Changing a nanobody at the surface of an ArsR/SmtB family transcription factor

The surface covered by the binder consisted of two helical stretches and an adjoining loop, mixing acidic side chains with leucines and exposed backbone. It belonged to a bacterial ArsR/SmtB family transcription factor, and the binder was a nanobody of 124 residues. All structures and binding effects described here were computed, not measured in a laboratory.

Target sequence: MDIISALSAFNALSQETRLGIFRLLVEHGMEGAAAGVLSDTLDIPHNTLSFHLSHLSQAGLVTSQRDGRRIIYKANLDAMQSLVGF

Starting binder sequence: QVQLQESGGGLVQAGDSLRLSCAASGRIIGIHVMGWFRQAPGKEREFVAGINTLIGRTHYADFVKGRFTISRDNVKNTVYLQMNSLKPEDTAVYYCAAKRSARNIDREELYAYWGQGTQVTVSS

In silico complex, binder last:
Amino acid sequence: MDIISALSAFNALSQETRLGIFRLLVEHGMEGAAAGVLSDTLDIPHNTLSFHLSHLSQAGLVTSQRDGRRIIYKANLDAMQSLVGF
Amino acid sequence: QVQLQESGGGLVQAGDSLRLSCAASGRIIGIHVMGWFRQAPGKEREFVAGINTLIGRTHYADFVKGRFTISRDNVKNTVYLQMNSLKPEDTAVYYCAAKRSARNIDREELYAYWGQGTQVTVSS
């Protein structure tokens, strides 16, 4: 992991909501969670959640995949491992 | 199963401070809110303060008016209620409670787990 990528990841985690989303996704593990589950658990509006998920995804900390008509989000554990080892 | 154990209650005089603790143990995975409620004799139990443990956001009942502060020690899985400028009307049994979702943090009926309570008595 280069320094630019590490700084991006640290920046993405340096906000209370984004840190909460990331920790919640780690808790959900390999199954991940849909946006509705994240929004309900954290009690934040969908547009706020989407903004923060986009930031986490751009930093490489969150991935997503389609499951039928909805998007499932997961923590990118490989990226997290790279950051810890940095 | 989640167990909640309150401590720190007692008898104090008006104007004094008191710090309540609530230690959570057991299957705490998936518990994202801890809160404090109180019940004075002859009154309904009422919300005092709550904390979303994922993002650190706090919520207070209007009667608190900046006198109480809720905080959490993530390592110890312990929540604190620092109560300053205590008044006789703060006399109550204080209960720690926990739930999964941060929605409706002041809704007593949505809390799944409860402590046994700790008595706080404030004399004039």

Numbering ran sequentially along each chain, without an antibody scheme. The target's helices supplied E16 to E27 and S39 to L42, and its loop supplied D43 and I44. Each mutant was made from the best design so far, called the baseline, and compared with it. All changes were in the binder.

The first mutant was R100S, in CDR3, where the arginine only grazed target T41. Binding was predicted to improve. Serine grazed T41 too, so direct contacts did not explain the gain. R100S entered the baseline.

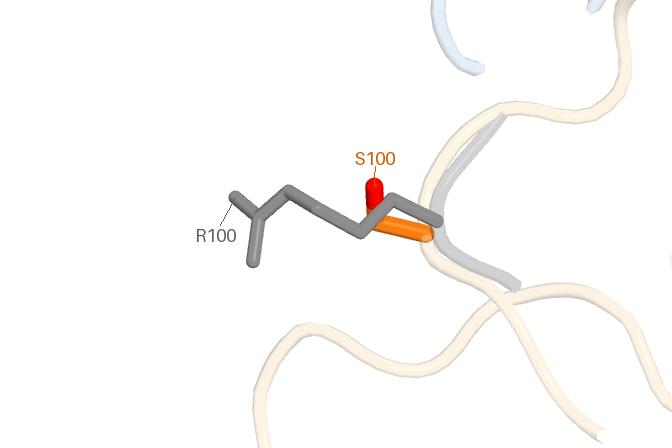
R100S, with no target residue near enough to draw; close-ups show old side chains in gray, new ones in orange and target residues in blue. The close-ups each come from a single predicted structure, whose polar contacts are dashed; some don't hold up in repeat predictions, and the text doesn't count them.

In I28T/I55L/D106G, I28 of CDR1 and D106 of CDR3 had no steady target contact, while I55 of CDR2 brushed target E16, T17, G20, L42 and I44. The changes did essentially nothing to predicted binding. Leucine packed against target L42, and the other new residues stayed out of contact. The baseline was kept.

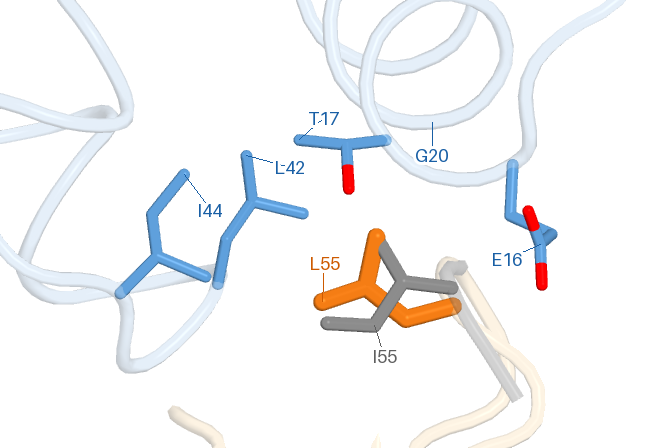
I55L with target E16, T17, G20, L42 and I44.

N52R/R57S/S100K changed two CDR2 residues that hydrogen-bonded to target backbone, N52 at L42 and R57 at D43, along with S100 beside target T41. Our calculations indicated that it strongly disfavored complex formation. No reliable bound arrangement emerged, and the mutant was dropped. A long arginine may have been unable to reproduce asparagine's short-range bond.

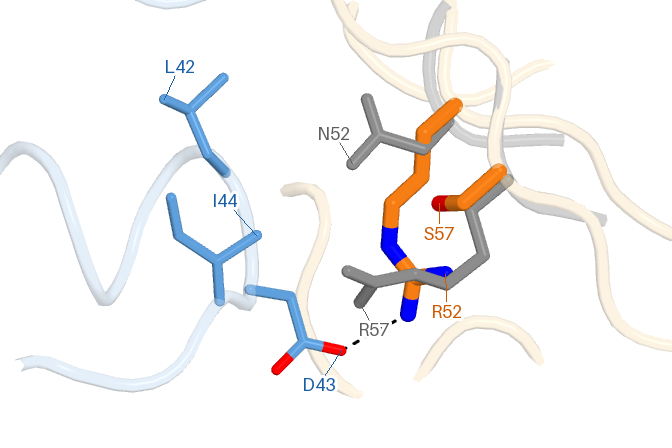
R57S and N52R with target L42, D43 and I44.

In L54D/R57K/A102Y, L54 of CDR2 had packed against target L24 and L42, and R57 had bonded to the target's D43 backbone. A102 of CDR3 had touched target L42 and shared a backbone hydrogen bond with T41. These changes severely compromised the predicted affinity, leaving the complex uncertain and the baseline unchanged. Burying a charge between leucines is costly, and tyrosine may have crowded the backbone pairing.

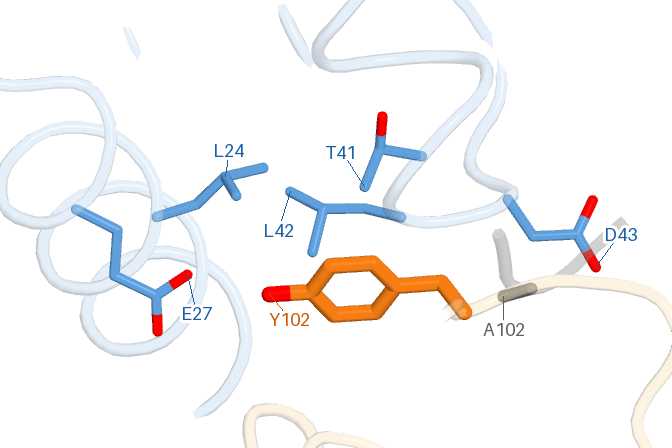
A102Y with target L24, E27, T41, L42 and D43.

G30S/I55T/R103K altered G30 of CDR1, which skimmed target E27, the lightly touching I55, and R103 of CDR3, which lay against target D40 and D43 and formed a salt bridge with D40. The mutant was predicted to bind far less strongly and was discarded. Its position on the target was unresolved. Lysine kept the charge but lacked arginine's flat, branched hydrogen-bonding group, one possible cause.

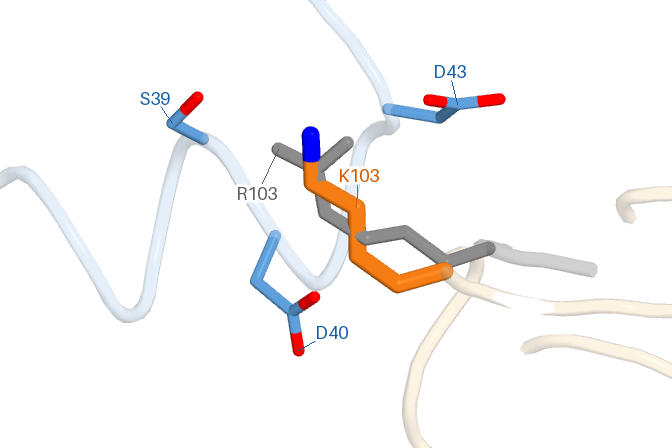
R103K with target S39, D40 and D43.

I29T/I55A/S100T replaced residues with only glancing contacts: I29 of CDR1 at target E27, I55 around target L42, and S100 at target T41. According to the prediction, it bound far worse than the baseline, which stayed in place. No dependable complex was obtained. Such light contacts did not readily explain so large a loss, though both isoleucines gave up nonpolar surface.

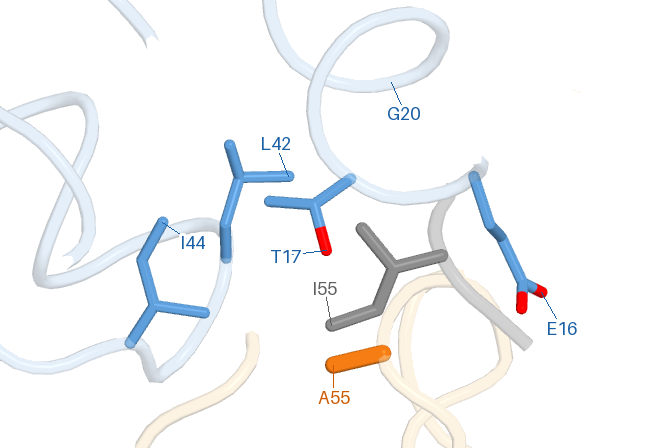
I55A with target E16, T17, G20, L42 and I44.

I29N/S101K/A102N changed I29, beside target E27, and the CDR3 pair S101 and A102, hydrogen-bonded to the target backbone at D40 and T41 respectively. Predicted binding was greatly impaired. The mutant could not be placed with confidence and was set aside. Larger side chains may have kept CDR3 from approaching the target's main chain.

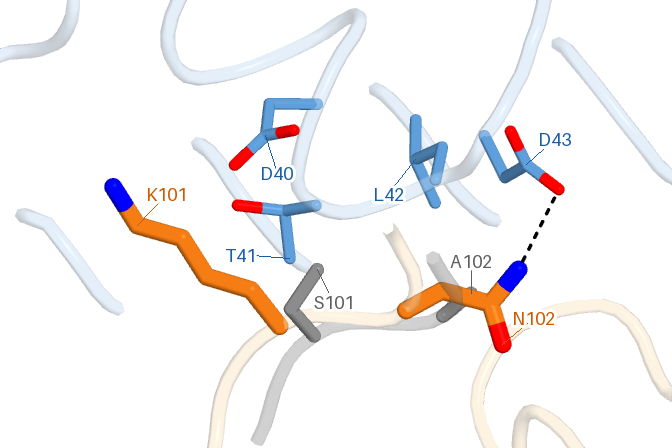
A102N and S101K with target D40, T41, L42 and D43.

G30T/L54V/S100R altered G30 near target E27 and L54 on target L24 and L42, and restored arginine beside target T41. Its computed effect was to reduce binding sharply, with no trustworthy complex, so it was not kept. The reversal undid an earlier gain, and the shorter valine may also have struggled to reach both leucines.

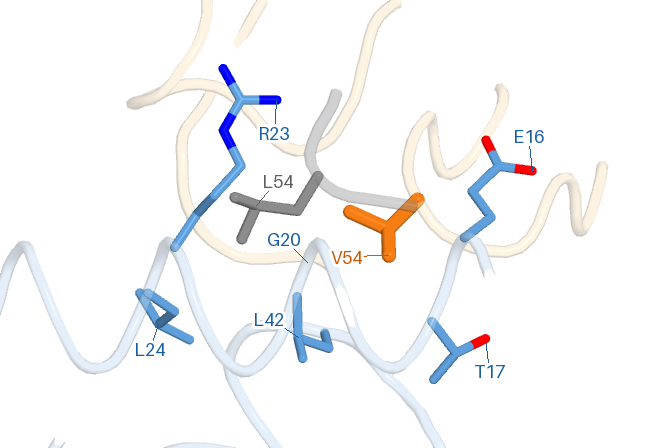
L54V with target E16, T17, G20, R23, L24 and L42.

L54G/I55T/S101G changed the neighboring CDR2 residues facing the target's leucines, plus the serine bonded to the target's D40 backbone. The calculations indicated that complex formation was heavily disfavored. No convincing arrangement appeared, and the baseline stood. Nonpolar packing and a hydrogen-bonding hydroxyl were removed together, and either loss could have mattered.

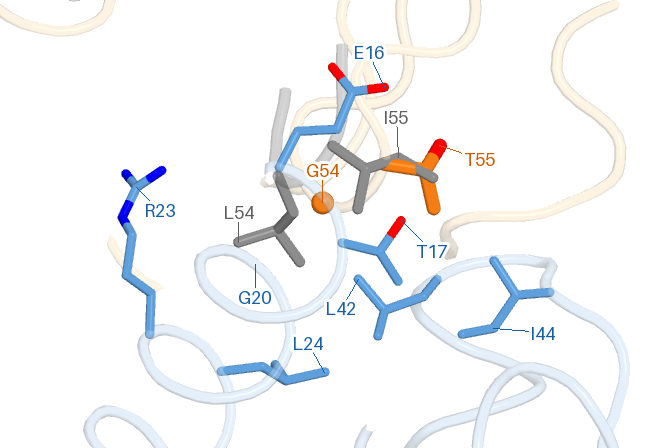
L54G and I55T, laid onto the baseline's pose, with target E16, T17, G20, R23, L24, L42 and I44.

In V33A/I55L/R57K, V33 of CDR1 had no steady target contact, I55 brushed the area around target L42, and R57 bonded to the target's D43 backbone. Together the changes gave a greatly improved predicted affinity. L55 packed on target L42, while A33 and K57 made no lasting contact. Elsewhere, binder A102 lost its packing on L42, but binder R103 gained hydrogen bonds to the target's S39 side chain and the backbone of S39 and I44. CDR3 may have settled into a better position. No single change could take the credit, particularly as I55L had appeared in a neutral mutant. All three joined the baseline.

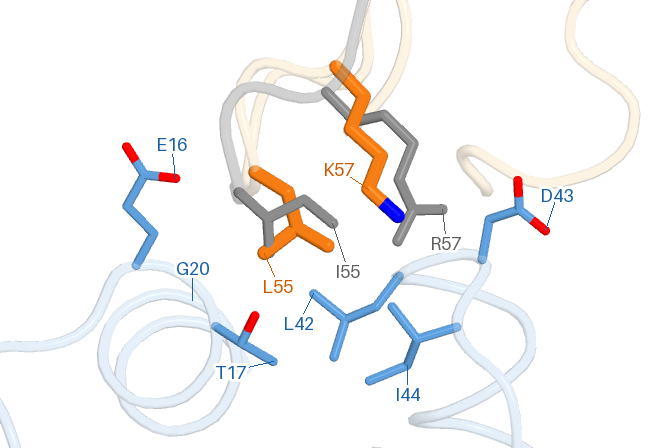
I55L and R57K with target E16, T17, G20, L42, D43 and I44.

L54R/L55H/S100N replaced L54, resting on target L24 and L42, L55, resting on L42, and S100, at the edge of target T41. The mutant was expected to bind much less strongly and was rejected. No bound arrangement was credible. Charged and polar groups probably suited the leucine patch poorly, and R54 would also have been near the target's positively charged R23.

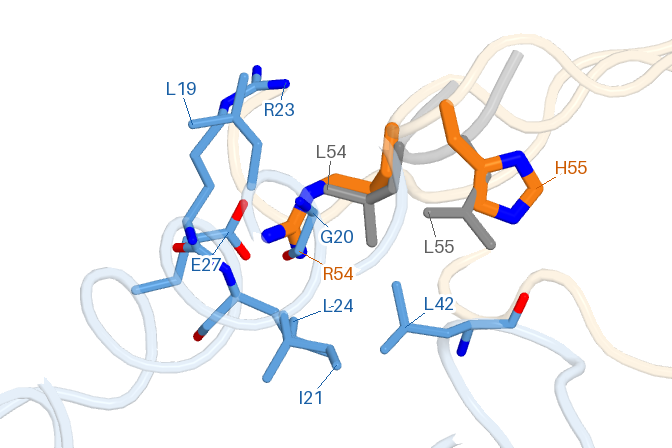
L54R and L55H, laid onto the baseline's pose, with target L19, G20, I21, R23, L24, E27 and L42.

I28T/D106G/A112L changed one CDR1 and two CDR3 residues, none in steady contact with the target. According to the prediction, it bound about as well as the baseline. The replacements also stayed clear of the target, which likely explained the tolerance. They were not carried forward.

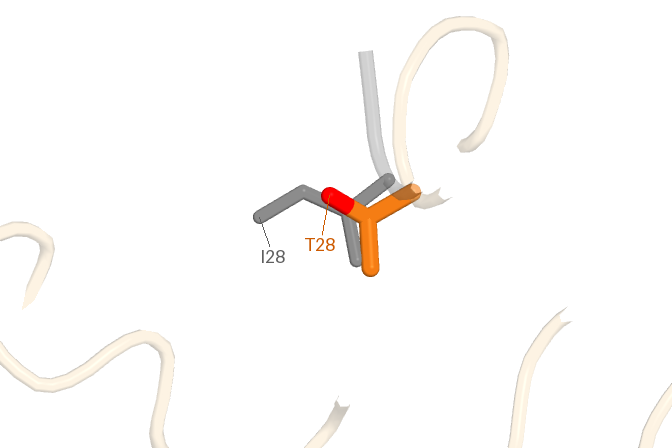
I28T, with no target residue close enough to draw.

M34R/T53W/R107I changed one residue in each CDR, again none with a steady target contact. Binding was predicted to be improved. The new side chains did not engage the target, but binder L54 gained packing against target R23. An indirect adjustment of the loops was plausible, although the responsible change was not isolated. This mutant became the baseline.

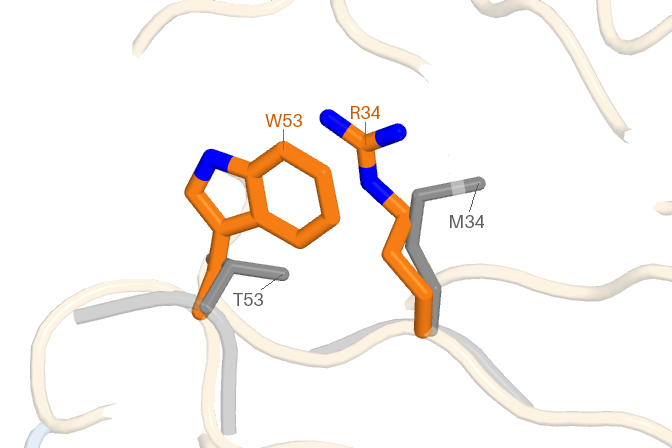
T53W and M34R, with no target residue close enough to draw.

G30Y/S101Q/R103Y altered G30, beside target E27, and S101, now bonded to both the backbone and side chain of target D40. It also replaced R103, which bonded to target S39 and I44 and formed salt bridges with D40 and D43. The changes reduced modelled binding drastically, leaving no reliable complex, and were dropped. Tyrosine could not supply those salt bridges, and the added bulk at 30 and 101 may have compounded the loss.

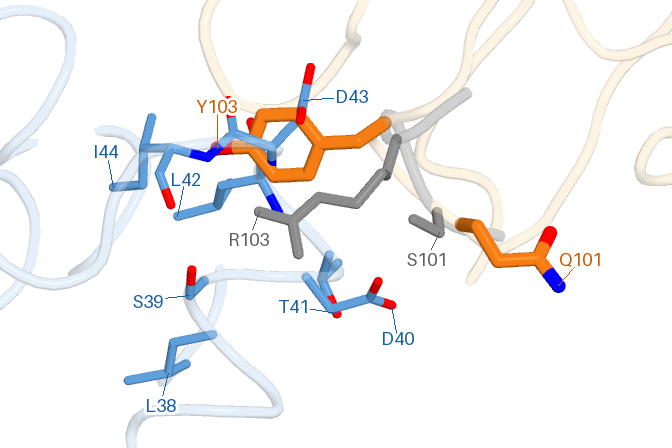
R103Y and S101Q, laid onto the baseline's pose, with target L38, S39, D40, T41, L42, D43 and I44.

I29V/A102Y/R103K changed I29, now packed on target E27, A102, paired with the target's T41 backbone, and R103, with its network around target D40 and D43. Our calculations indicated that this strongly disfavored the complex, whose arrangement became uncertain. The baseline was retained. A102Y and R103K had each appeared in an earlier large loss, consistent with a need for a small residue followed by arginine, though neither was tested alone.

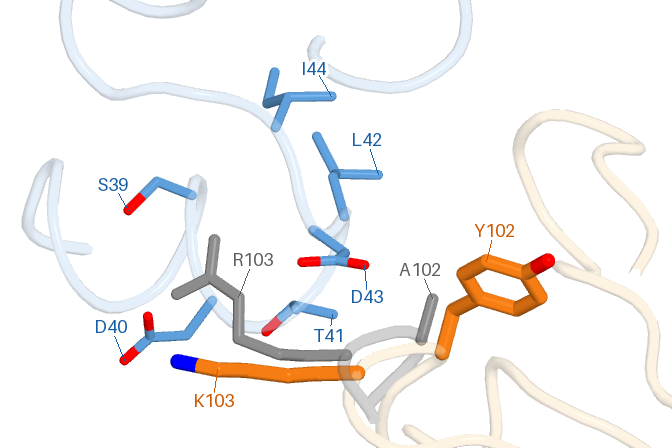
R103K and A102Y with target S39, D40, T41, L42, D43 and I44.

S101G removed the side chain that hydrogen-bonded to target D40. Introduced alone, it plainly compromised the predicted affinity and was not adopted. Glycine merely grazed target D40 and T41, and binder H32 lost its packing against target E27. The serine hydroxyl therefore seemed to help anchor CDR3, with effects reaching CDR1.

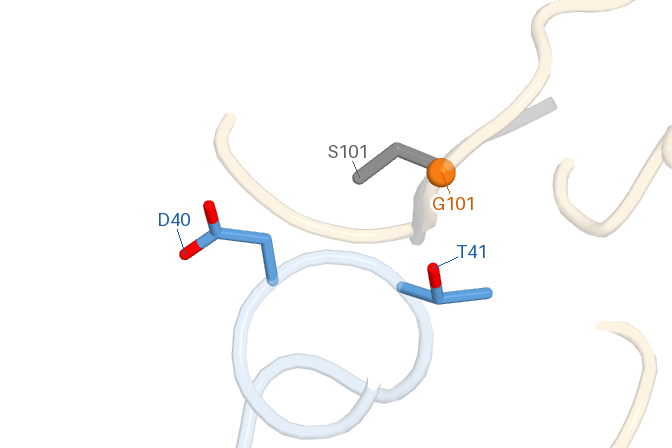
S101G with target D40 and T41.

The best design overall carried V33A/M34R/T53W/I55L/R57K/R100S/R107I. It was predicted to bind far better than the starting nanobody, with a confidently modelled interface.

Final binder sequence: QVQLQESGGGLVQAGDSLRLSCAASGRIIGIHARGWFRQAPGKEREFVAGINWLLGKTHYADFVKGRFTISRDNVKNTVYLQMNSLKPEDTAVYYCAAKSSARNIDIEELYAYWGQGTQVTVSS

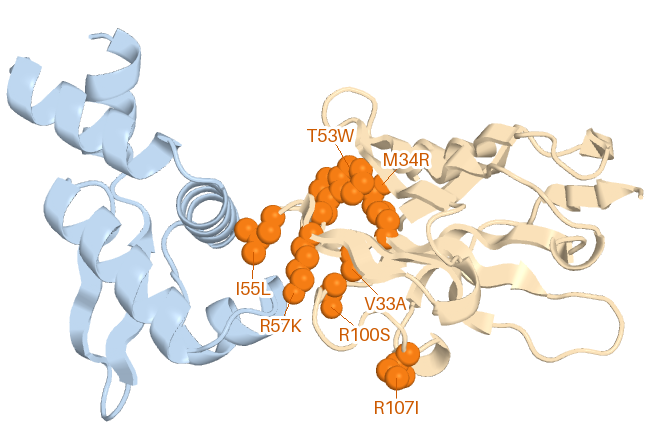
The final complex, with the target in pale blue, the binder in pale orange and side chains differing from the start as orange spheres.

The predictions favored a binder that met the target's S39 to I44 stretch with a compact, hydrogen-bonding CDR3: serine at 101 for D40, a small alanine at 102 against the T41 backbone, and arginine at 103 for S39, D40, D43 and the I44 backbone. In CDR2, they favored leucine at 54 on target R23, L24 and L42, leucine at 55 on L42, and asparagine at 52 for the L42 backbone. In CDR1, I29 and H32 covered target E27, with H32 also hydrogen-bonding to it and touching L24 and T41, though H32 was never varied. Serine was preferred to arginine at binder position 100, and changes outside direct contact could also help.

The changes to avoid, according to the predictions, were polar or shortened side chains at 54 and 55, larger ones at 30, 101 and 102, removal of the hydroxyl at 101, and replacement of R103, even by lysine. Only the preferences at 100 and for serine over glycine at 101 came from single changes, so the rest remained inferences from combined changes and modelled contacts.